Researcher: The site is a helical surface crowded with charged side chains, with a few leucines, alanines and glycines among them. A binder has to replace the water around those charges with suitable partners while finding something nonpolar to rest on. The target is large ribosomal subunit protein uL18 from the Patescibacteria group, and the binder is a nanobody, numbered sequentially along its chain.

Target: MTTISKQSRRLQRQGRVRAKVRGTAARPRLSVFRSLKNVRAQVIDDMTSKTLASASLVEAKAKNTVAGAAKVGELIADKCLKLKIAELVFDRGSYRYHGKVKSLAEGVRKGGIKV

Starting nanobody: QVQLQESGGGLVQAGGSLRLSCAASGGTFGDYFMAWFRQAPGKAREFAAGISKFGVYTDYEDSVKGRFTISRDNAKNTMYLQMNSLKPEDTAVYYCAATERLFGNEYRSPEDYDYWGKGTQVTVSS

Predicted starting complex, target first:
């Protein structure tokens, strides 16, 4: 019987989050990544395992602030509009819905996309 | 509150080109969805083209698609309408419009826009 490692359990937790929040072509998954220096987001169709759109602070010409995260969200919304995507399901992953993560989601909404 | 001023209108022969500009002041330009509307004499104001906040999405009325190109330069607080292959039926006053809120790709209703320029006349002679 194989003992599950700490790294293997961490990967299982990430897998469970993805399994609970699934995106489709009609309602893709908005995935957020936040580090000390960056905020990024991806729009993912989990049925085809394709990233449909992505955005970062650099691409949005924004600072690593709450306001900058909102601009990343607005850029995601622009790209969604071009792809004829009207609605996303938000995947906060292991992040709390607060600060930059919340601001990014609100930026997507201000850009005209239902989240 | 943003103020909008159009320029670049004028008289041009059919088949010619014009480039309209819409300069914005006040407010933060990048926060606005933008559009061009036009109004021919005796007609209602009609949608011509619309553009999203970063310019990634654009929408065009069918009769101008392929001939008109909307763009924006957020660093210069300016939106543009490049009008090629102009026809007499393109004769109108052209208005730029702005709003902070639109849902989806619904760019075409003048009622959804909060801010308007004074308009610039485009006249296309046959």

Modeller: All structures and binding effects here are computed from modelled interfaces, and none is measured. Initially, the nanobody's CDR2 loop lies against the target helix around D78, CDR1 reaches target K71, and CDR3 meets target G112.

Researcher: What comes of V to I at position 56 with F to L at position 103?

Modeller: The pair is predicted to boost binding and becomes the current lead. Like valine, I56 rests against target D78, K79 and K82, with a backbone hydrogen bond to D78. Binder residue 103 only grazes target G112 either way. These unchanged contacts don't explain the gain.

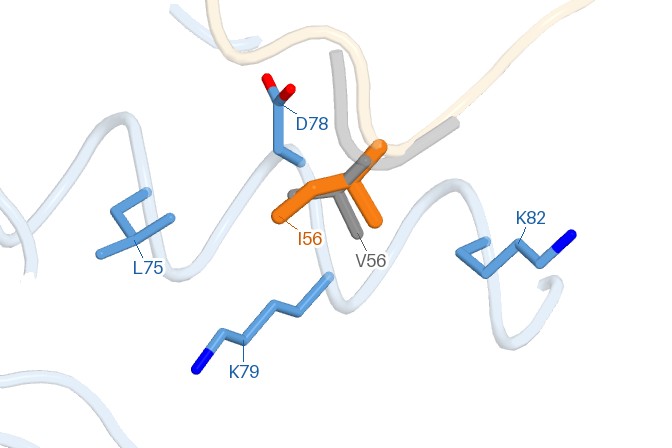
V to I at position 56 near target D78, K79 and K82, with the old side chain gray, the new one orange and target residues blue. Only one of the repeated predictions is pictured each time, with dashes for its possible hydrogen bonds; the description keeps to bonds found in a majority of the models.

Researcher: And F to D at position 33 with Y to W at position 107?

Modeller: That is predicted to diminish binding greatly. F33 lay against target G111 and Y107 brushed target L81, but neither replacement holds a steady contact. The binder also loses backbone hydrogen bonds to target K71 and D78. Either mutation could be responsible.

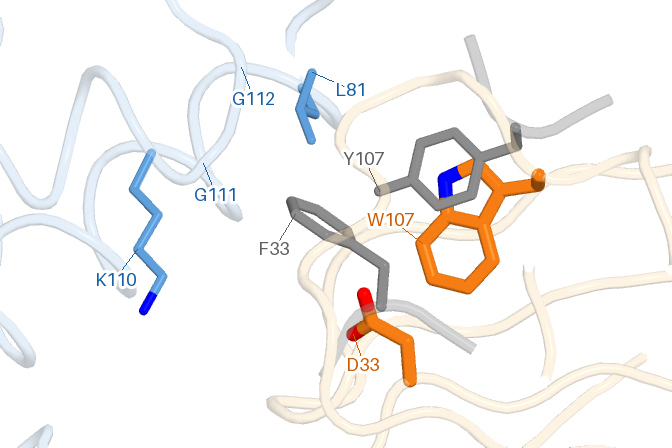
F to D at position 33 and Y to W at position 107, with target L81 and G111.

Researcher: What about G to Y at position 30?

Modeller: Predicted binding is sharply diminished. Tyrosine keeps the backbone hydrogen bond to target K71 and adds packing there, but binder K53 loses its backbone bond to target D78. The large ring may disturb how neighbouring loops sit.

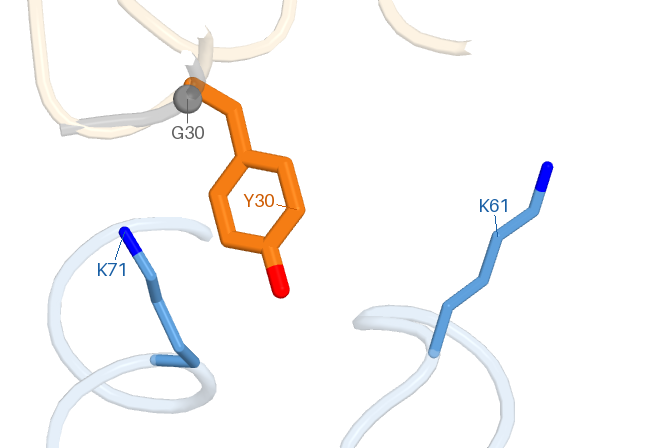
G to Y at position 30, beside target K61 and K71.

Researcher: How does F to L at position 33 fare?

Modeller: It is predicted to diminish binding. Leucine loses the ring's contact with target G111. CDR3 gains packing on target L81 and K110, but binder K53, I56 and G104 each lose a backbone hydrogen bond, suggesting that the phenylalanine helps position the loops.

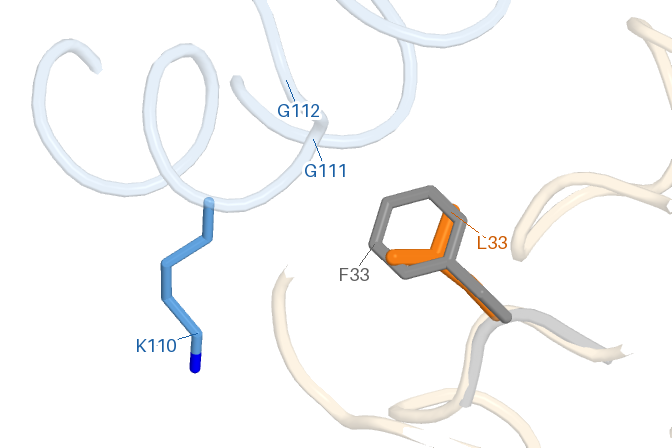
F to L at position 33, with target K110, G111 and G112.

Researcher: Suppose the step is S to Y at position 52.

Modeller: Expected binding diminishes greatly. Serine's hydrogen bond to target D78 gives way to packing on target D78, L81 and K82. The nanobody shifts, and its G30 and D31 lose their bonds to target K71. Tyrosine may be too long to fit the original pose.

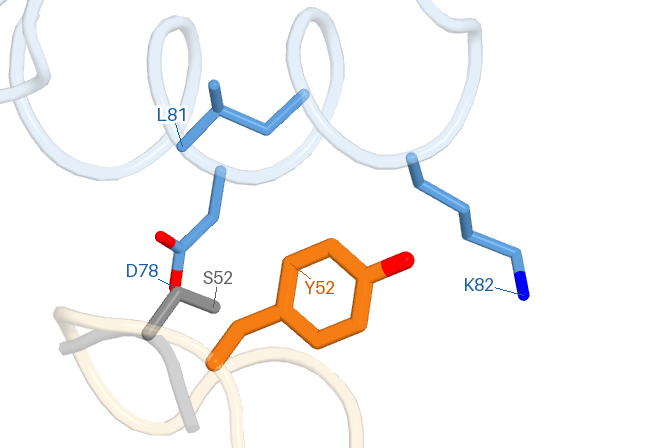
S to Y at position 52, beside target D78, L81 and K82.

Researcher: What of G to Q at position 30 with F to H at position 54?

Modeller: Together they are predicted to diminish binding severely. G30 bonded to target K71, and F54 covered target K71, E74, L75 and D78. The variant cannot be placed reliably, so its contacts are unknown. Polar histidine may be a poor cover for that leucine, but its effect isn't isolated.

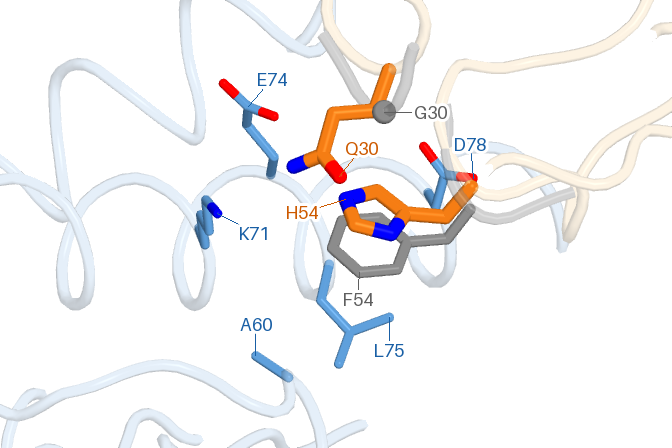
F to H at position 54 and G to Q at position 30, with target K71, E74 and L75.

Researcher: And F to W at position 54 with I to L at position 56?

Modeller: Predicted binding is about unchanged, so the current lead stays. Tryptophan still covers target E74, L75 and D78, reaching A60 in place of K71, while leucine reproduces isoleucine's contacts. The binder loses G30's hydrogen bond and K53's salt bridge, losses the larger ring may offset.

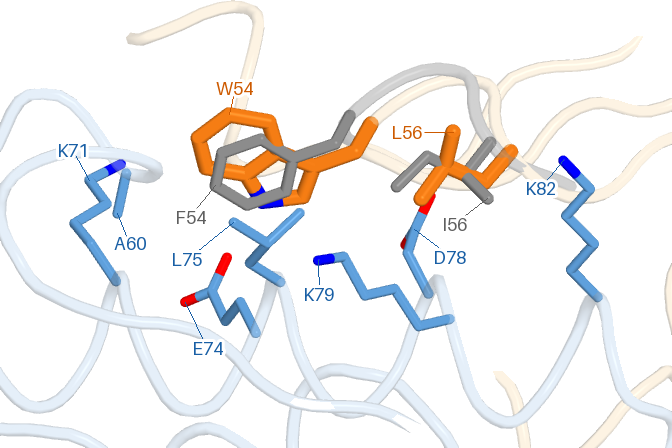
F to W at position 54 and I to L at position 56, with target A60, L75, D78 and K82.

Researcher: What happens with F to M at position 33 and S to I at position 52?

Modeller: The combination is predicted to diminish binding steeply. F33 rested on target G111 and S52 hydrogen bonded to target D78, but the variant has no dependable pose to compare. Isoleucine's side chain cannot donate that bond, and methionine lacks the flat ring, so either loss could matter.

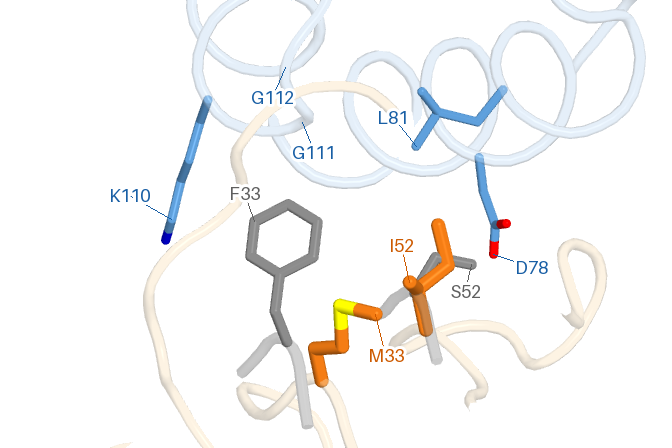
S to I at position 52 and F to M at position 33, with target D78, L81 and G111.

Researcher: What does K to S at position 53 do?

Modeller: This mutation is predicted to boost binding and is carried forward. The salt bridge to target E74 goes, but serine adds a side-chain hydrogen bond to target D78 while keeping the backbone one. Binder R101 and L102 now engage target K110, although binder F33, I56 and G104 give up contacts. An exposed salt bridge often contributes little, and a short, neutral hydrogen bond donor may let the loops settle better.

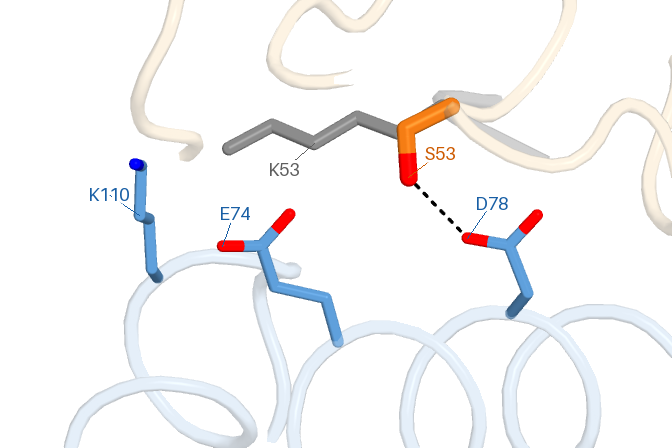
K to S at position 53, with target E74, D78 and K110.

Researcher: From there, what about L to Y at position 102?

Modeller: Modelled binding is greatly diminished. Leucine lay over target G111 and G112, its backbone bonded to that of target K110. Tyrosine touches target L81 and G111 and loses that bond, while binder R101 and N105 lose contacts too. The ring seems to displace CDR3, and a new salt bridge from binder D31 to target K110 doesn't compensate.

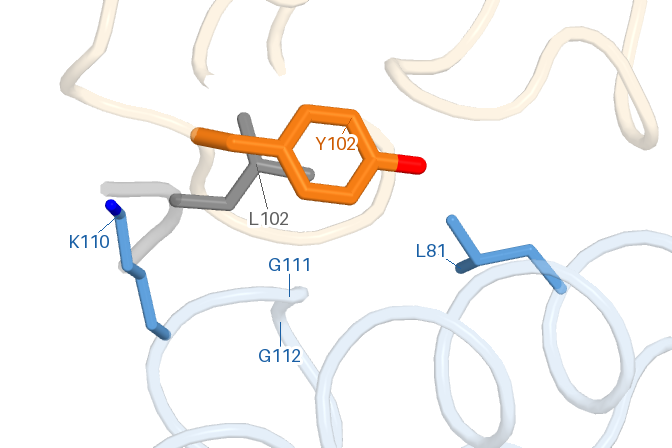
L to Y at position 102, among target L81, K110, G111 and G112.

Researcher: How about D to S at position 31 with S to H at position 52?

Modeller: The step is predicted to boost binding, and both mutations join the current lead. D31 formed a salt bridge with target K71 but sat near the like charge of target E74, to which serine now hydrogen bonds. Histidine trades the old hydrogen bond with target D78 for broader packing, on target A77, D78, L81 and G111, and bonds to G111's backbone. Binder I56 and Y57 gain backbone bonds to target D78, while binder S53 loses its side-chain bond. Relieved repulsion and a compact polar ring could both help, but neither can be credited alone.

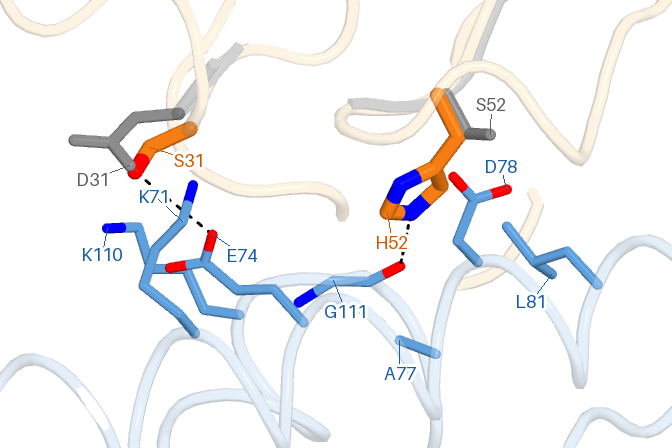
S to H at position 52 and D to S at position 31, with target K71, E74, D78, L81 and G111.

Researcher: What follows from S to D at position 53 with I to K at position 56?

Modeller: Binding is predicted to diminish sharply. S53 only skimmed target E74 and D78, while I56 lay against target D78, K79 and K82. No trustworthy pose emerges for the variant. Repulsion is a plausible cause, since the old arrangement would put aspartate beside acids and lysine beside lysines.

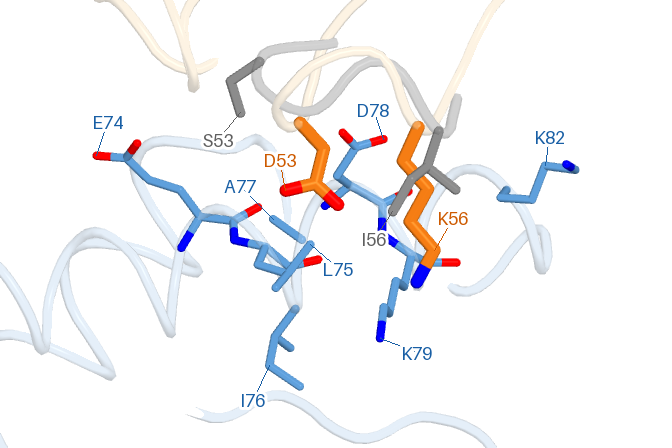
I to K at position 56 and S to D at position 53, laid onto the earlier design's pose, with target E74, D78, K79 and K82.

Researcher: And H to N at position 52 with G to N at position 104?

Modeller: These mutations are predicted to diminish binding greatly. H52 spanned target A77, D78, L81 and G111, whereas G104 hardly reached target G112. The new placement is too uncertain to read contacts from. Asparagine may offer too little packing surface at 52, or restrict a backbone shape that glycine allows at 104.

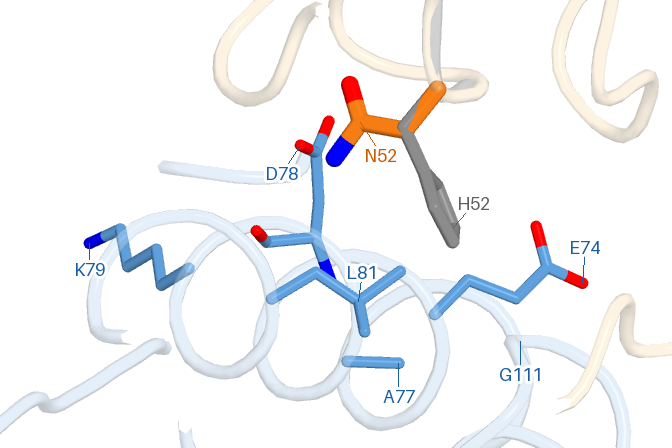
H to N at position 52, laid onto the earlier design's pose, with target A77, D78, L81 and G111.

Researcher: Take G to D at position 30 with F to Y at position 54.

Modeller: Expected binding holds roughly level, and neither mutation is kept. Aspartate replaces glycine's backbone hydrogen bond to target K71 with a salt bridge. Tyrosine retains the packing on target A60, E74 and L75 and the backbone bond to D78. It adds a hydrogen bond to A60's backbone but no longer rests on K71. These look like even exchanges.

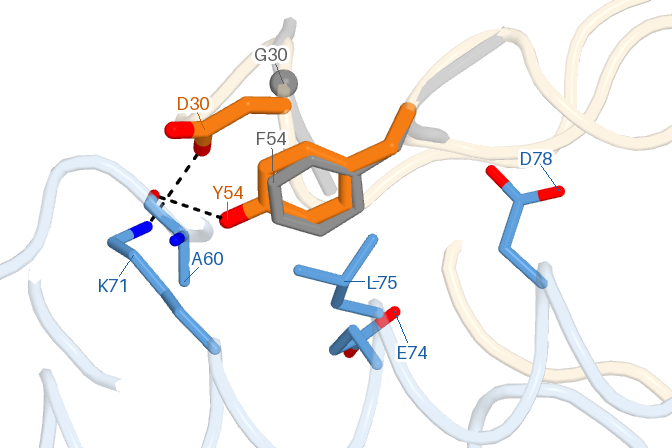
F to Y at position 54 and G to D at position 30, with target A60, K71, E74 and L75.

Researcher: How does S to N at position 31 with G to L at position 104 turn out?

Modeller: It is predicted to diminish binding by a wide margin. Serine's hydrogen bond to target E74 disappears, and asparagine finds no lasting partner. Leucine, like glycine, merely grazes target G112. Binder G30 also loses its bond to target K71, and binder H52 comes away from target A77 and L81, so the disturbance appears to spread beyond the mutated residues.

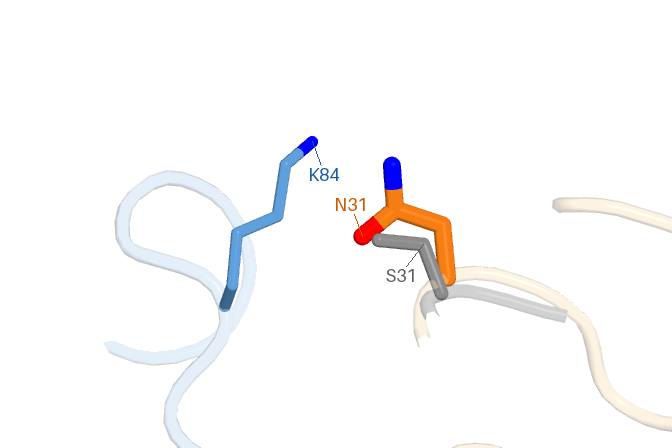
S to N at position 31, with the old binder laid onto the new pose and target K84 drawn.

Researcher: What about R to L at position 101 with G to D at position 104?

Modeller: Predicted binding is severely diminished. R101 lay along target K110, and G104 sat at the edge of target G112. The variant's position is unresolved, so new contacts can't explain the result. Leucine may lack arginine's reach, or aspartate may alter the shape of CDR3.

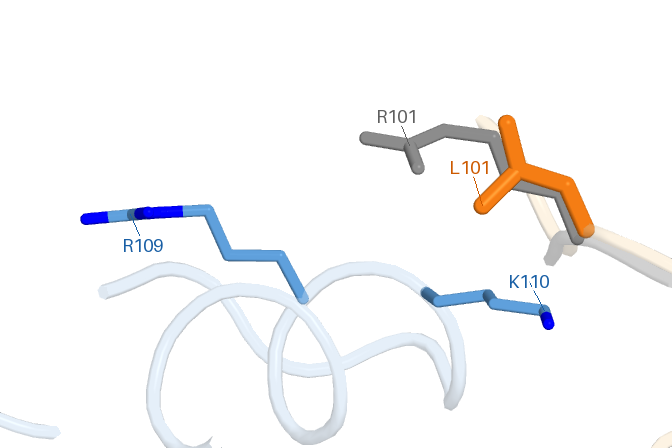
R to L at position 101, laid onto the earlier design's pose, with target R109 and K110.

Researcher: And S to G at position 53 with L to Y at position 102?

Modeller: The pair is predicted to diminish binding greatly. S53 touched target E74 and D78 only lightly, while L102 bonded to target K110's backbone and covered G111 and G112. There is no reliable pose for the variant. This tyrosine was unfavorable alone in an earlier lead, making it a likely contributor, though glycine could also loosen CDR2.

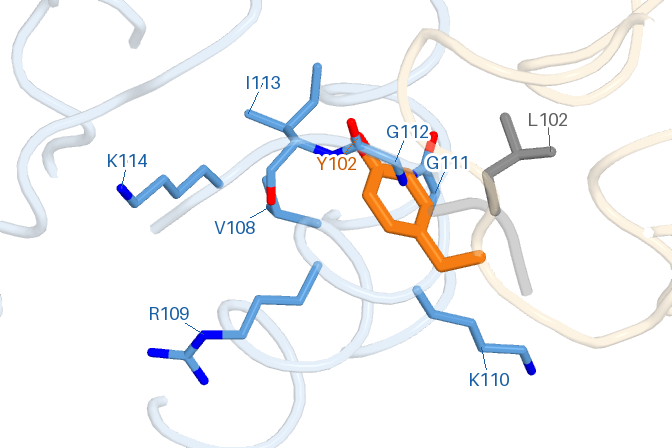
L to Y at position 102, laid onto the earlier design's pose, with target K110, G111 and G112.

Researcher: Which design comes out best overall?

Modeller: The current lead, which carries D to S at position 31, S to H at position 52, K to S at position 53, V to I at position 56 and F to L at position 103. Together they are predicted to boost binding greatly over the start, and the interface is modelled with confidence.

Final nanobody: QVQLQESGGGLVQAGGSLRLSCAASGGTFGSYFMAWFRQAPGKAREFAAGIHSFGIYTDYEDSVKGRFTISRDNAKNTMYLQMNSLKPEDTAVYYCAATERLLGNEYRSPEDYDYWGKGTQVTVSS

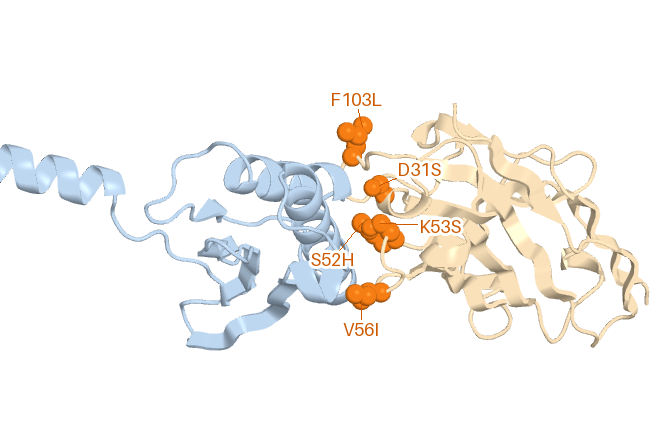
The whole final complex, with the target pale blue, the binder pale orange and side chains that differ from the start as orange spheres.

Researcher: So what does this target want from a binder?

Modeller: The predictions favor a CDR2 that surrounds target D78 with backbone hydrogen bonds from binder positions 54 to 57. Position 54 suits a large aromatic ring over target L75, position 56 a branched nonpolar side chain against target K79 and K82, and binder Y57 covers target L81 and K82. Histidine at 52, linking the helix to target G111, is favored together with serine at 31, which bonds to target E74. Serine is preferred to lysine at 53. In CDR3, binder R101 and L102 hold the target stretch from K110 to G112.

The predictions disfavor tyrosine at binder positions 30, 52 and 102, and leucine in place of F33. Less certainly, because those mutations came in pairs, they argue against replacing binder G104 or setting like charges against the target at 53 and 56. They favor side chains that preserve the loops' overall fit over those that add a contact at its expense.